Interviewer: The target is a plasmid stabilization system protein from Cytophagales.

Target sequence: MSYNFRYSEEAEIDIFDSYLFYERKKLGLGEDFLVELEYAKRAILISPFTYRVVFKNKVRVFIIQRFPYSLYYIINGSNVDVISVFNTNQNPTKWKERLG

Starting nanobody, numbered sequentially along the chain: QVQLVESGGALVQPGGSLRLSCAASGFTFSNYHSSWYRQAPGKEREWVAAISRLFGFTSYEDSVKGRFTISRDDARNTVYLQMNSLKPEDTAVYYCARSEYGSSDDPTYWGQGTQVTVSS

The two are predicted to dock like this:
Amino acid sequence: MSYNFRYSEEAEIDIFDSYLFYERKKLGLGEDFLVELEYAKRAILISPFTYRVVFKNKVRVFIIQRFPYSLYYIINGSNVDVISVFNTNQNPTKWKERLG
Amino acid sequence: QVQLVESGGALVQPGGSLRLSCAASGFTFSNYHSSWYRQAPGKEREWVAAISRLFGFTSYEDSVKGRFTISRDDARNTVYLQMNSLKPEDTAVYYCARSEYGSSDDPTYWGQGTQVTVSS
Repeated sequence: MSYNFRYSEEAEIDIFDSYLFYERKKLGLGEDFLVELEYAKRAILISPFTYRVVFKNKVRVFIIQRFPYSLYYIINGSNVDVISVFNTNQNPTKWKERLG
Repeated sequence: QVQLVESGGALVQPGGSLRLSCAASGFTFSNYHSSWYRQAPGKEREWVAAISRLFGFTSYEDSVKGRFTISRDDARNTVYLQMNSLKPEDTAVYYCARSEYGSSDDPTYWGQGTQVTVSS
């Protein structure tokens, strides 16, 4: 079964803010961060149910190795919906509210 | 044999516009981003703008925001810098550069540069 991989509007904002944060630290580091997200997307699409469920019996986490970030997603039918790309040093309440 | 060739530099009056191009050849298509730098006489080379390979995110040095736009055409393997509302302070040699993934220090590849002169 093939899945559609989608970022929510909030997750896209998370990604852009993180890209800018790293680019300010070092030119090119933001691109390295985006490449790590591409690796995460590929890994999730190969086996969407492999990664741990961590919230409300439906939110799964993919931990990015190189950066202190995690990708939080849910599976809705044939869709993999990323709800947050979250810096693990920040308060998780921020992304948990996105579930409504 | 990676090559970056800039073009489009010219003499222009203040308030004018120019479009710079950076044609690339010999690249592998994995994991690079593109950027523009400039170097004015007697100054260090400074970053101007960048565009990410993924998502197409753009970023700009503060003095050019709202006036310059970086873009790319993947089919032509070319990166552009549209420069509007040019000021004498924008006078410099403009270089395009590309970096590979895992090289977050300095860009790996540089062009030869193209001269932009903004003068009355």

Designer: All structures and binding effects here are computed, not measured, and may be mistaken.

Interviewer: How would changing the binder's histidine 33 to glutamine affect engagement with the target?

Designer: It leaves predicted engagement about the same. Neither version of this CDR1 residue gives a reliable placement on the target, so there are no contacts to compare. The starting design remains the baseline.

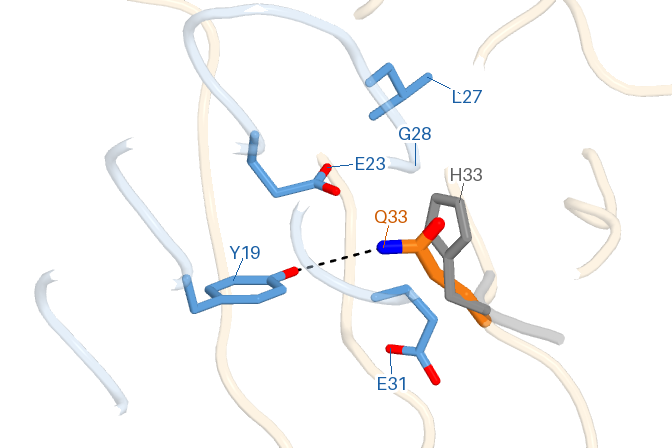
Histidine 33 to glutamine, with the old side chain gray, the new one orange, and target Tyr19, Glu23 and Glu31 among the residues in blue. Here and below, any dashes link polar atoms that lie close in one sampled model; the discussion ignores those that don't recur across predictions.

Interviewer: Is the serine 59 to lysine design worse at binding than the baseline?

Designer: Yes, it is predicted to be worse. The replacement puts a long, positive side chain in CDR2, but both poses are uncertain and the cause is unclear. Serine stays.

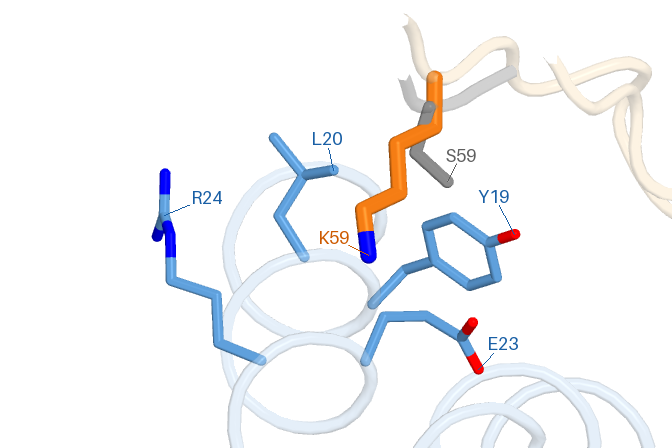
Serine 59 to lysine, with target Tyr19, Leu20, Glu23 and Arg24.

Interviewer: Compared with the baseline, does aspartate 105 to serine improve binding?

Designer: No, predicted binding is on a par. Removing this negative charge from CDR3 still leaves the binder without a dependable pose, and the replacement is dropped.

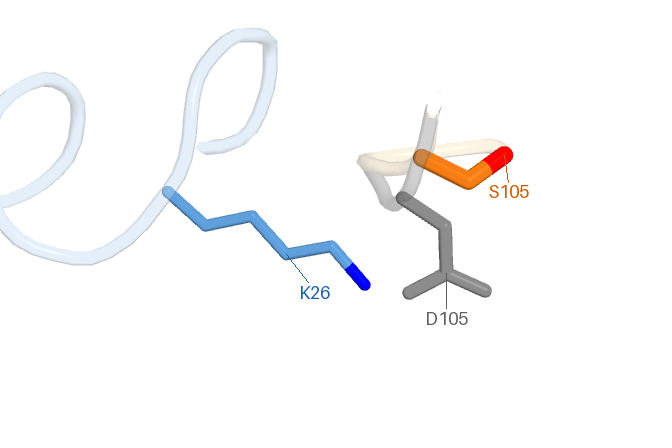
Aspartate 105 to serine, with target Lys26.

Interviewer: How would tyrosine 32 to asparagine, together with leucine 54 to tyrosine, change engagement?

Designer: The pair strengthens predicted engagement, and a well-defined pose emerges. In CDR2, the binder's Tyr54 rests against target Val35 and Glu38 and hydrogen-bonds to target Arg42. Its Asn32, in CDR1, makes no consistent contact.

The broad ring at 54 plausibly covers the target helix better than leucine, but removing the ring at 32 could also matter, so neither gets sole credit. Both enter the baseline.

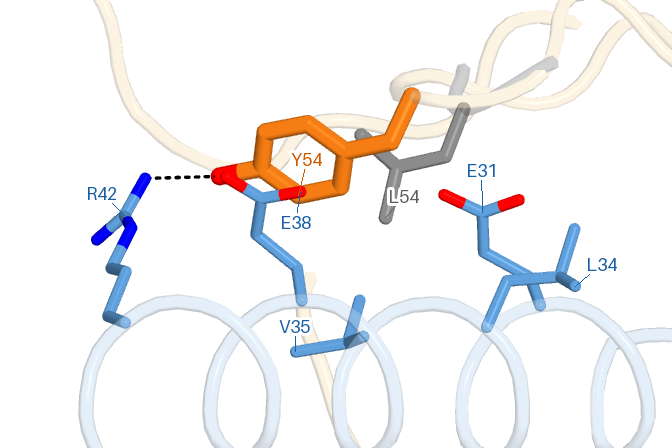
Leucine 54 to tyrosine, with target Val35, Glu38 and Arg42.

Interviewer: Does the aspartate 105 to leucine design bind less well than this baseline?

Designer: Yes, it is computed to be worse. The binder's aspartate forms a salt bridge with target Lys26 and lies against target Leu27. Leucine touches both but cannot pair with the lysine's charge, which probably explains the loss. Aspartate stays.

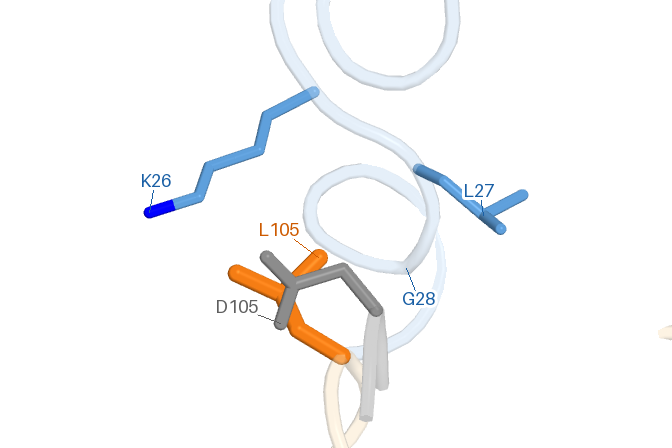
Aspartate 105 to leucine, with target Lys26, Leu27 and Gly28.

Interviewer: Against the baseline, is binding improved by tyrosine 54 to lysine?

Designer: No, predicted binding declines sharply. Tyrosine's contacts with target Val35, Glu38 and Arg42 give way to an uncertain pose. Lysine might seem a partner for that glutamate, but it lacks a flat packing surface and may be repelled by the arginine. Tyrosine is retained.

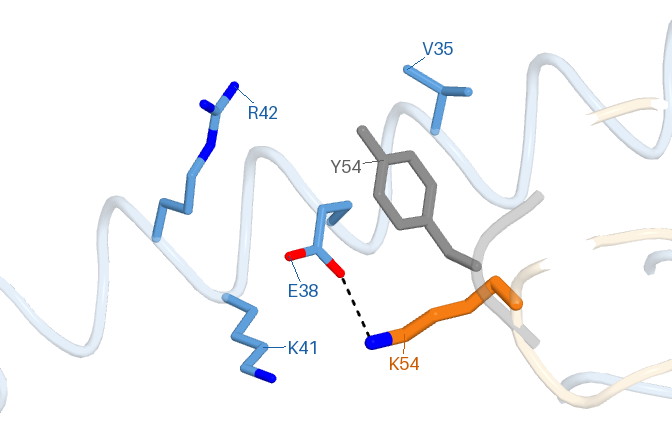
Tyrosine 54 to lysine, with target Val35, Glu38, Lys41 and Arg42.

Interviewer: What would phenylalanine 55 to valine plus phenylalanine 57 to valine do to engagement?

Designer: They greatly weaken modelled engagement. The binder's Phe55 sits against target Tyr7, Ile15, Leu34 and Leu37, while its Phe57 meets target Ile15, Phe16, Tyr19 and Leu34. With two valines in CDR2, no reliable pose remains. They are probably too short to cover this hydrophobic patch, though their separate effects are unknown. Neither is kept.

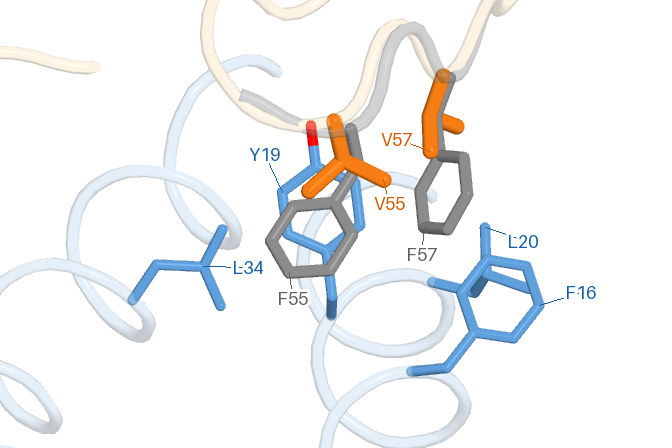
Phenylalanines 55 and 57 to valine, with the old binder laid onto the new pose beside target Phe16, Tyr19, Leu20 and Leu34.

Interviewer: Is the design with phenylalanine 57 to tyrosine and serine 104 to threonine worse than the baseline?

Designer: Yes, far worse in the prediction, with no settled placement. Tyrosine may push a polar hydroxyl into the hydrophobic patch. In CDR3, the binder's Ser104 fits against target Gly28 and hydrogen-bonds to target Asp32, a spot that threonine's extra methyl could crowd. Either could be responsible, and the baseline stands.

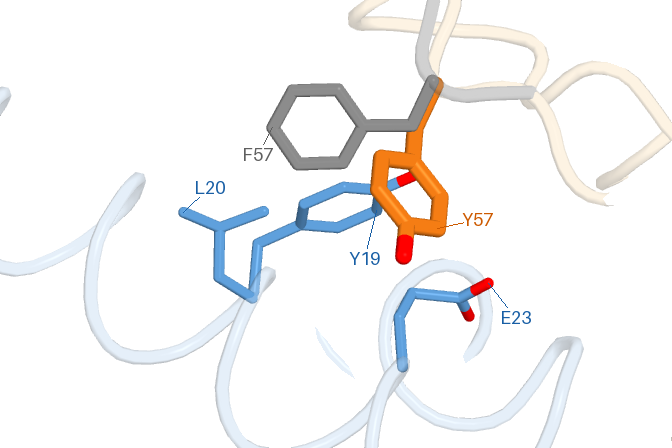
Phenylalanine 57 to tyrosine, with the old binder overlaid on the new pose near target Tyr19, Leu20 and Glu23.

Interviewer: Does asparagine 31 to serine improve on the baseline's binding?

Designer: No, predicted binding is comparable. Neither side chain at this CDR1 position holds a lasting contact. The hydrogen bond from binder Tyr54 to target Arg42 disappears without evident cost, suggesting that it is dispensable. Asparagine stays.

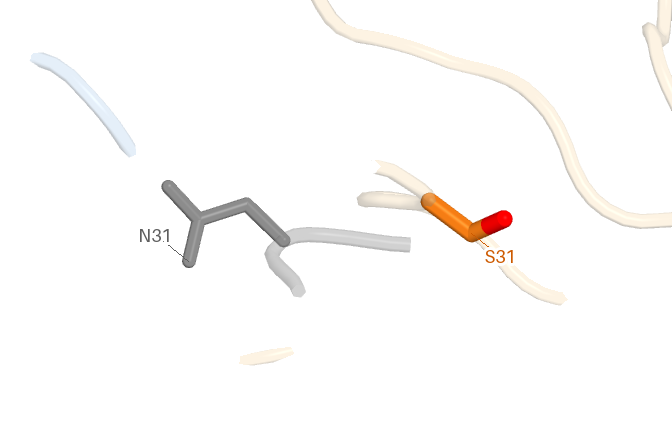
Asparagine 31 to serine, with the old binder laid onto the new pose and no target residue near enough to draw.

Interviewer: How would tyrosine 54 to leucine with phenylalanine 55 to methionine alter engagement?

Designer: They weaken predicted engagement severely, and the pose becomes uncertain. The binder gives up one ring against target Val35 and Glu38 and another against the patch around target Ile15. Hydrophobic character alone seems insufficient, although this design cannot show which ring matters more. Both replacements are discarded.

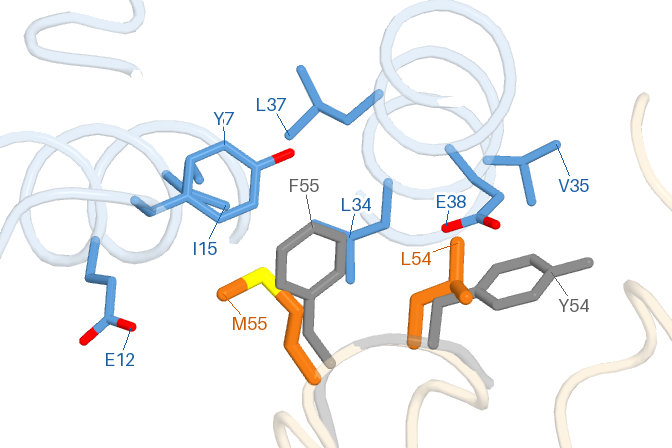
Tyrosine 54 to leucine and phenylalanine 55 to methionine, with target Tyr7, Ile15, Leu34, Val35 and Glu38.

Interviewer: Is binding worse with serine 52 to asparagine and tyrosine 101 to glutamate?

Designer: Yes, it is expected to be much worse, with no trustworthy pose. The binder's Ser52, in CDR2, only grazes target Glu31 and Leu34. Its Tyr101, in CDR3, contacts target Asp32, Val35, Glu36 and Arg66, hydrogen-bonding to the latter two. Glutamate could be repelled by those acidic residues, or asparagine could crowd position 52. The baseline is unchanged.

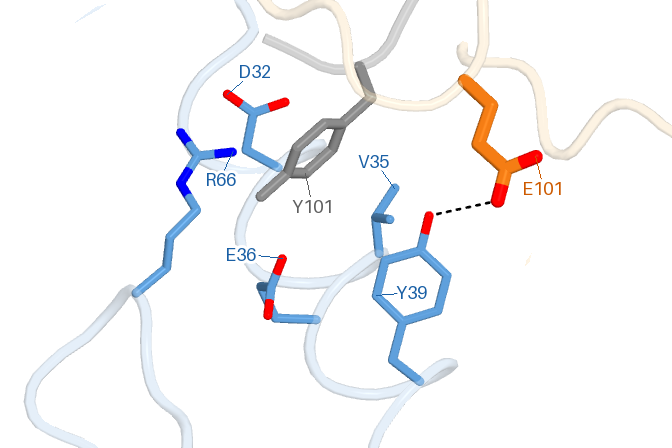
Tyrosine 101 to glutamate, with target Asp32, Val35, Glu36 and Arg66.

Interviewer: Compared with the baseline, does serine 52 to isoleucine bind better?

Designer: No, computed binding falls steeply. Serine's light touch on target Glu31 and Leu34 might look like room to fill, yet isoleucine leaves the placement unresolved. A bulky, branched side chain probably does not fit, so serine remains.

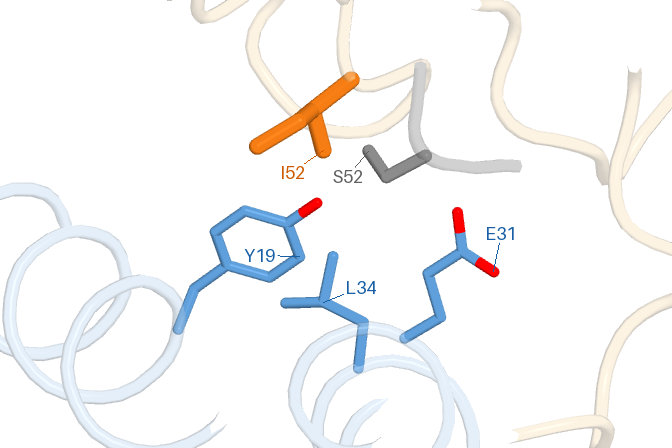
Serine 52 to isoleucine, with target Tyr19, Glu31 and Leu34.

Interviewer: How would phenylalanine 57 to methionine change engagement?

Designer: It greatly weakens predicted engagement, and no dependable pose survives. A flexible chain apparently cannot stand in for a rigid ring against target Ile15, Phe16, Tyr19 and Leu34. This single replacement shows that the position matters in its own right, and phenylalanine stays.

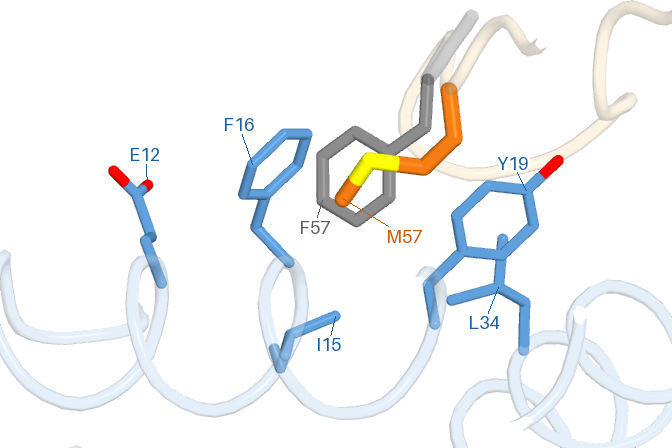
Phenylalanine 57 to methionine, with target Ile15, Phe16, Tyr19 and Leu34.

Interviewer: Is the phenylalanine 55 to arginine design a poorer binder than the baseline?

Designer: Yes, far poorer as modelled, and its placement is unclear. Taking the ring's place among target Tyr7, Ile15, Leu34 and Leu37 would mean stripping water from a charged group, which is likely costly. Arginine is not adopted.

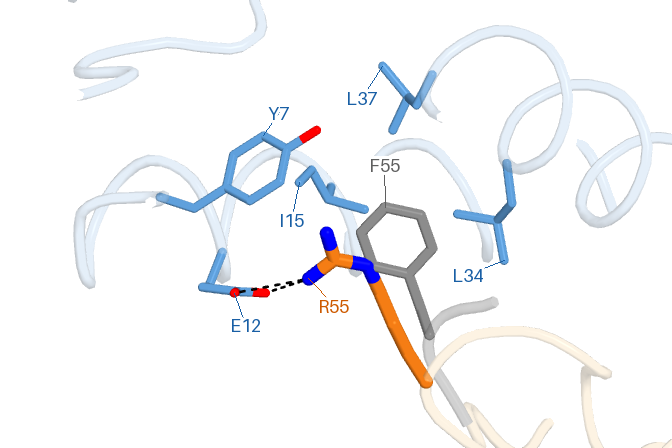
Phenylalanine 55 to arginine, with target Tyr7, Ile15, Leu34 and Leu37.

Interviewer: Relative to the baseline, does histidine 33 to arginine improve binding?

Designer: Yes, predicted binding improves greatly. Histidine simply leans on target Glu31, whereas arginine keeps that contact and forms salt bridges with both Glu23 and Glu31 of the target. Its reach and positive charge seem well matched to this acidic pair. Neutral glutamine brings no gain here, though that comparison uses the starting design.

Elsewhere, binder Ser52 gains packing with target Tyr19, and binder Tyr54 with target Leu34. Binder Phe55 loses packing with target Leu37, and binder Tyr101 with target Arg66. Arginine joins the baseline.

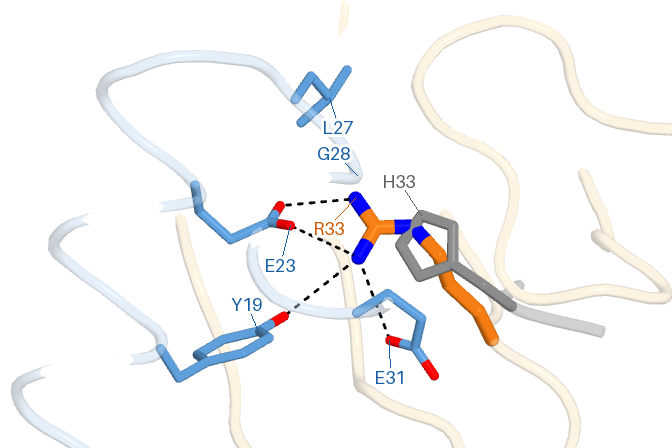
Histidine 33 to arginine, with target Tyr19, Glu23 and Glu31.

Interviewer: What would threonine 58 to alanine do to engagement?

Designer: It strengthens computed engagement. This CDR2 threonine only brushes target Phe16, Tyr19 and Leu20, and alanine still brushes Phe16 and Leu20. Such faint contacts do not explain the gain. Alanine is carried forward.

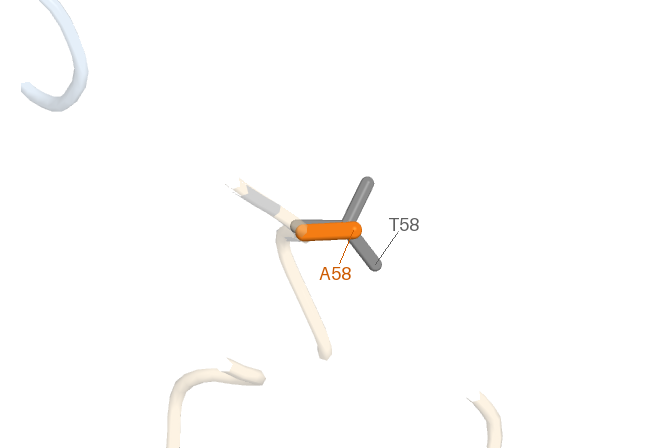
Threonine 58 to alanine, with no target residue close enough to be shown.

Interviewer: Is the design with phenylalanine 55 to methionine and tyrosine 101 to glycine worse than that baseline?

Designer: No, they are predicted to be comparable. Methionine keeps contact with target Tyr7 and Ile15 but loses Leu34, while binder Tyr54 gains a backbone hydrogen bond to target Glu31. The binder's Tyr101 has no persistent contact in this baseline, and glycine makes none either. Methionine thus seems tolerable at 55 in this setting, but neither replacement is kept.

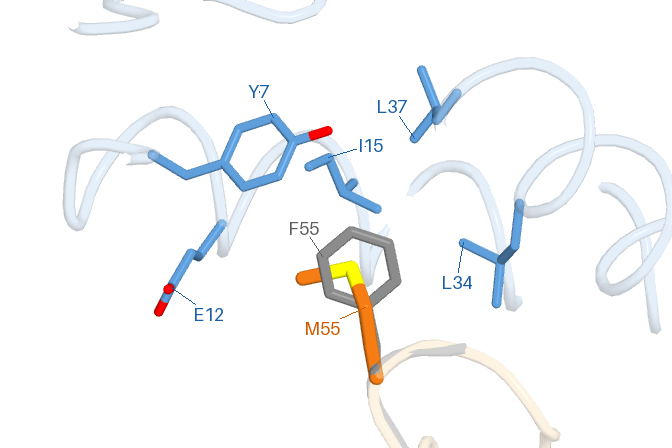
Phenylalanine 55 to methionine, with target Tyr7, Ile15 and Leu34.

Interviewer: Does serine 104 to aspartate give better binding than the baseline?

Designer: No, predicted binding declines. Serine hydrogen-bonds to target Asp32, whereas aspartate, lying against target Gly28 and Glu31, brings a like charge close to it. Repulsion is the likely cause.

Binder Arg53 gains contacts, including a salt bridge with target Glu31, but binder Arg33 loses a hydrogen bond to target Tyr19, and binder Tyr54 leaves target Leu34. Serine stays.

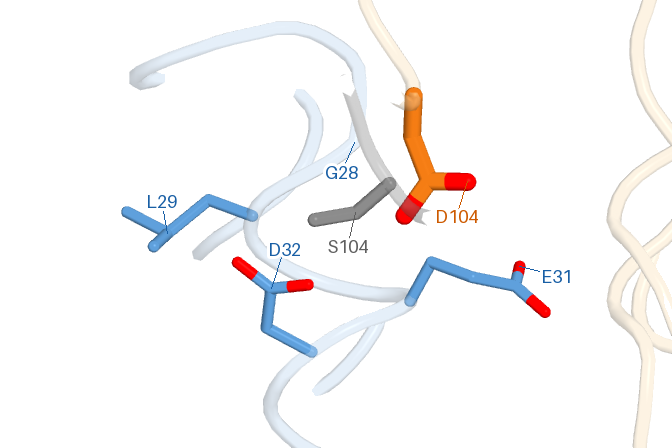
Serine 104 to aspartate, with target Gly28, Glu31 and Asp32.

Interviewer: How would tyrosine 54 to isoleucine with phenylalanine 57 to leucine change engagement?

Designer: They weaken modelled engagement greatly. Isoleucine still meets target Leu34, Val35 and Glu38, while leucine keeps target Phe16, Tyr19 and Leu34 but no longer reaches Ile15. Binder Arg33 also loses its hydrogen bond to target Tyr19 and its salt bridge with target Glu31.

The smaller side chains may shift how the binder sits, and new packing by its Arg33 and Tyr101 apparently fails to compensate. The baseline holds.

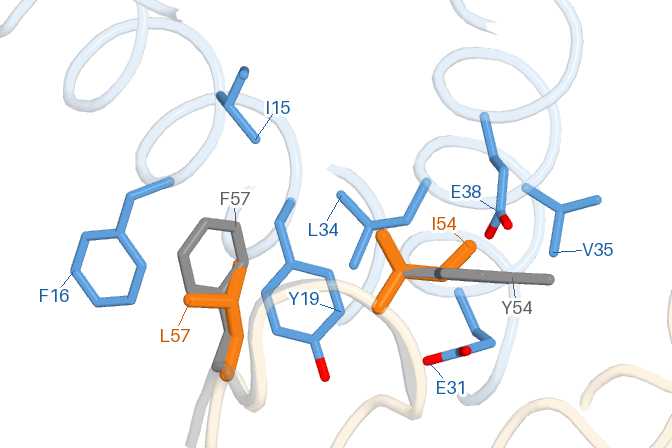
Tyrosine 54 to isoleucine and phenylalanine 57 to leucine, with target Ile15, Phe16, Tyr19, Leu34, Val35 and Glu38.

Interviewer: Which design comes out best overall?

Designer: The one combining tyrosine 32 to asparagine, histidine 33 to arginine, leucine 54 to tyrosine and threonine 58 to alanine. It is predicted to bind far better than the start, with a confidently modelled interface.

Its sequence: QVQLVESGGALVQPGGSLRLSCAASGFTFSNNRSSWYRQAPGKEREWVAAISRYFGFASYEDSVKGRFTISRDDARNTVYLQMNSLKPEDTAVYYCARSEYGSSDDPTYWGQGTQVTVSS

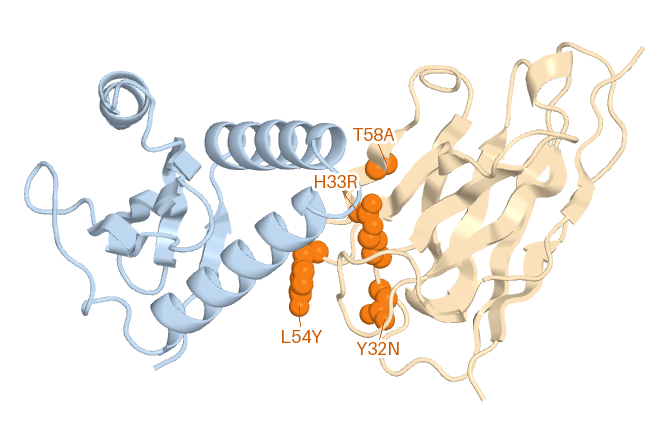
The whole final complex, with the target pale blue, the binder pale orange and the side chains that differ from the start as orange spheres.

Interviewer: What does this target want from a binder?

Designer: The predictions favor an aromatic CDR2: Tyr54 against target Leu34, Val35 and Glu38, with Phe55 and Phe57 covering the hydrophobic patch around target Ile15. Every design lacking Phe57 fares far worse, while position 55 accepts methionine in one setting.

Around that core, they favor arginine at binder position 33 to bridge target Glu23 and Glu31, serine at 104 to hydrogen-bond with target Asp32, and small side chains at binder positions 52 and 58. The framework contributes too, with Trp47 against target Leu27 and its Asp62 paired with target Arg24.

In the binder, they argue against positive charge at 54 or 55, lysine at 59, bulk at 52, negative charge at 104, and trading the aspartate at 105 for leucine.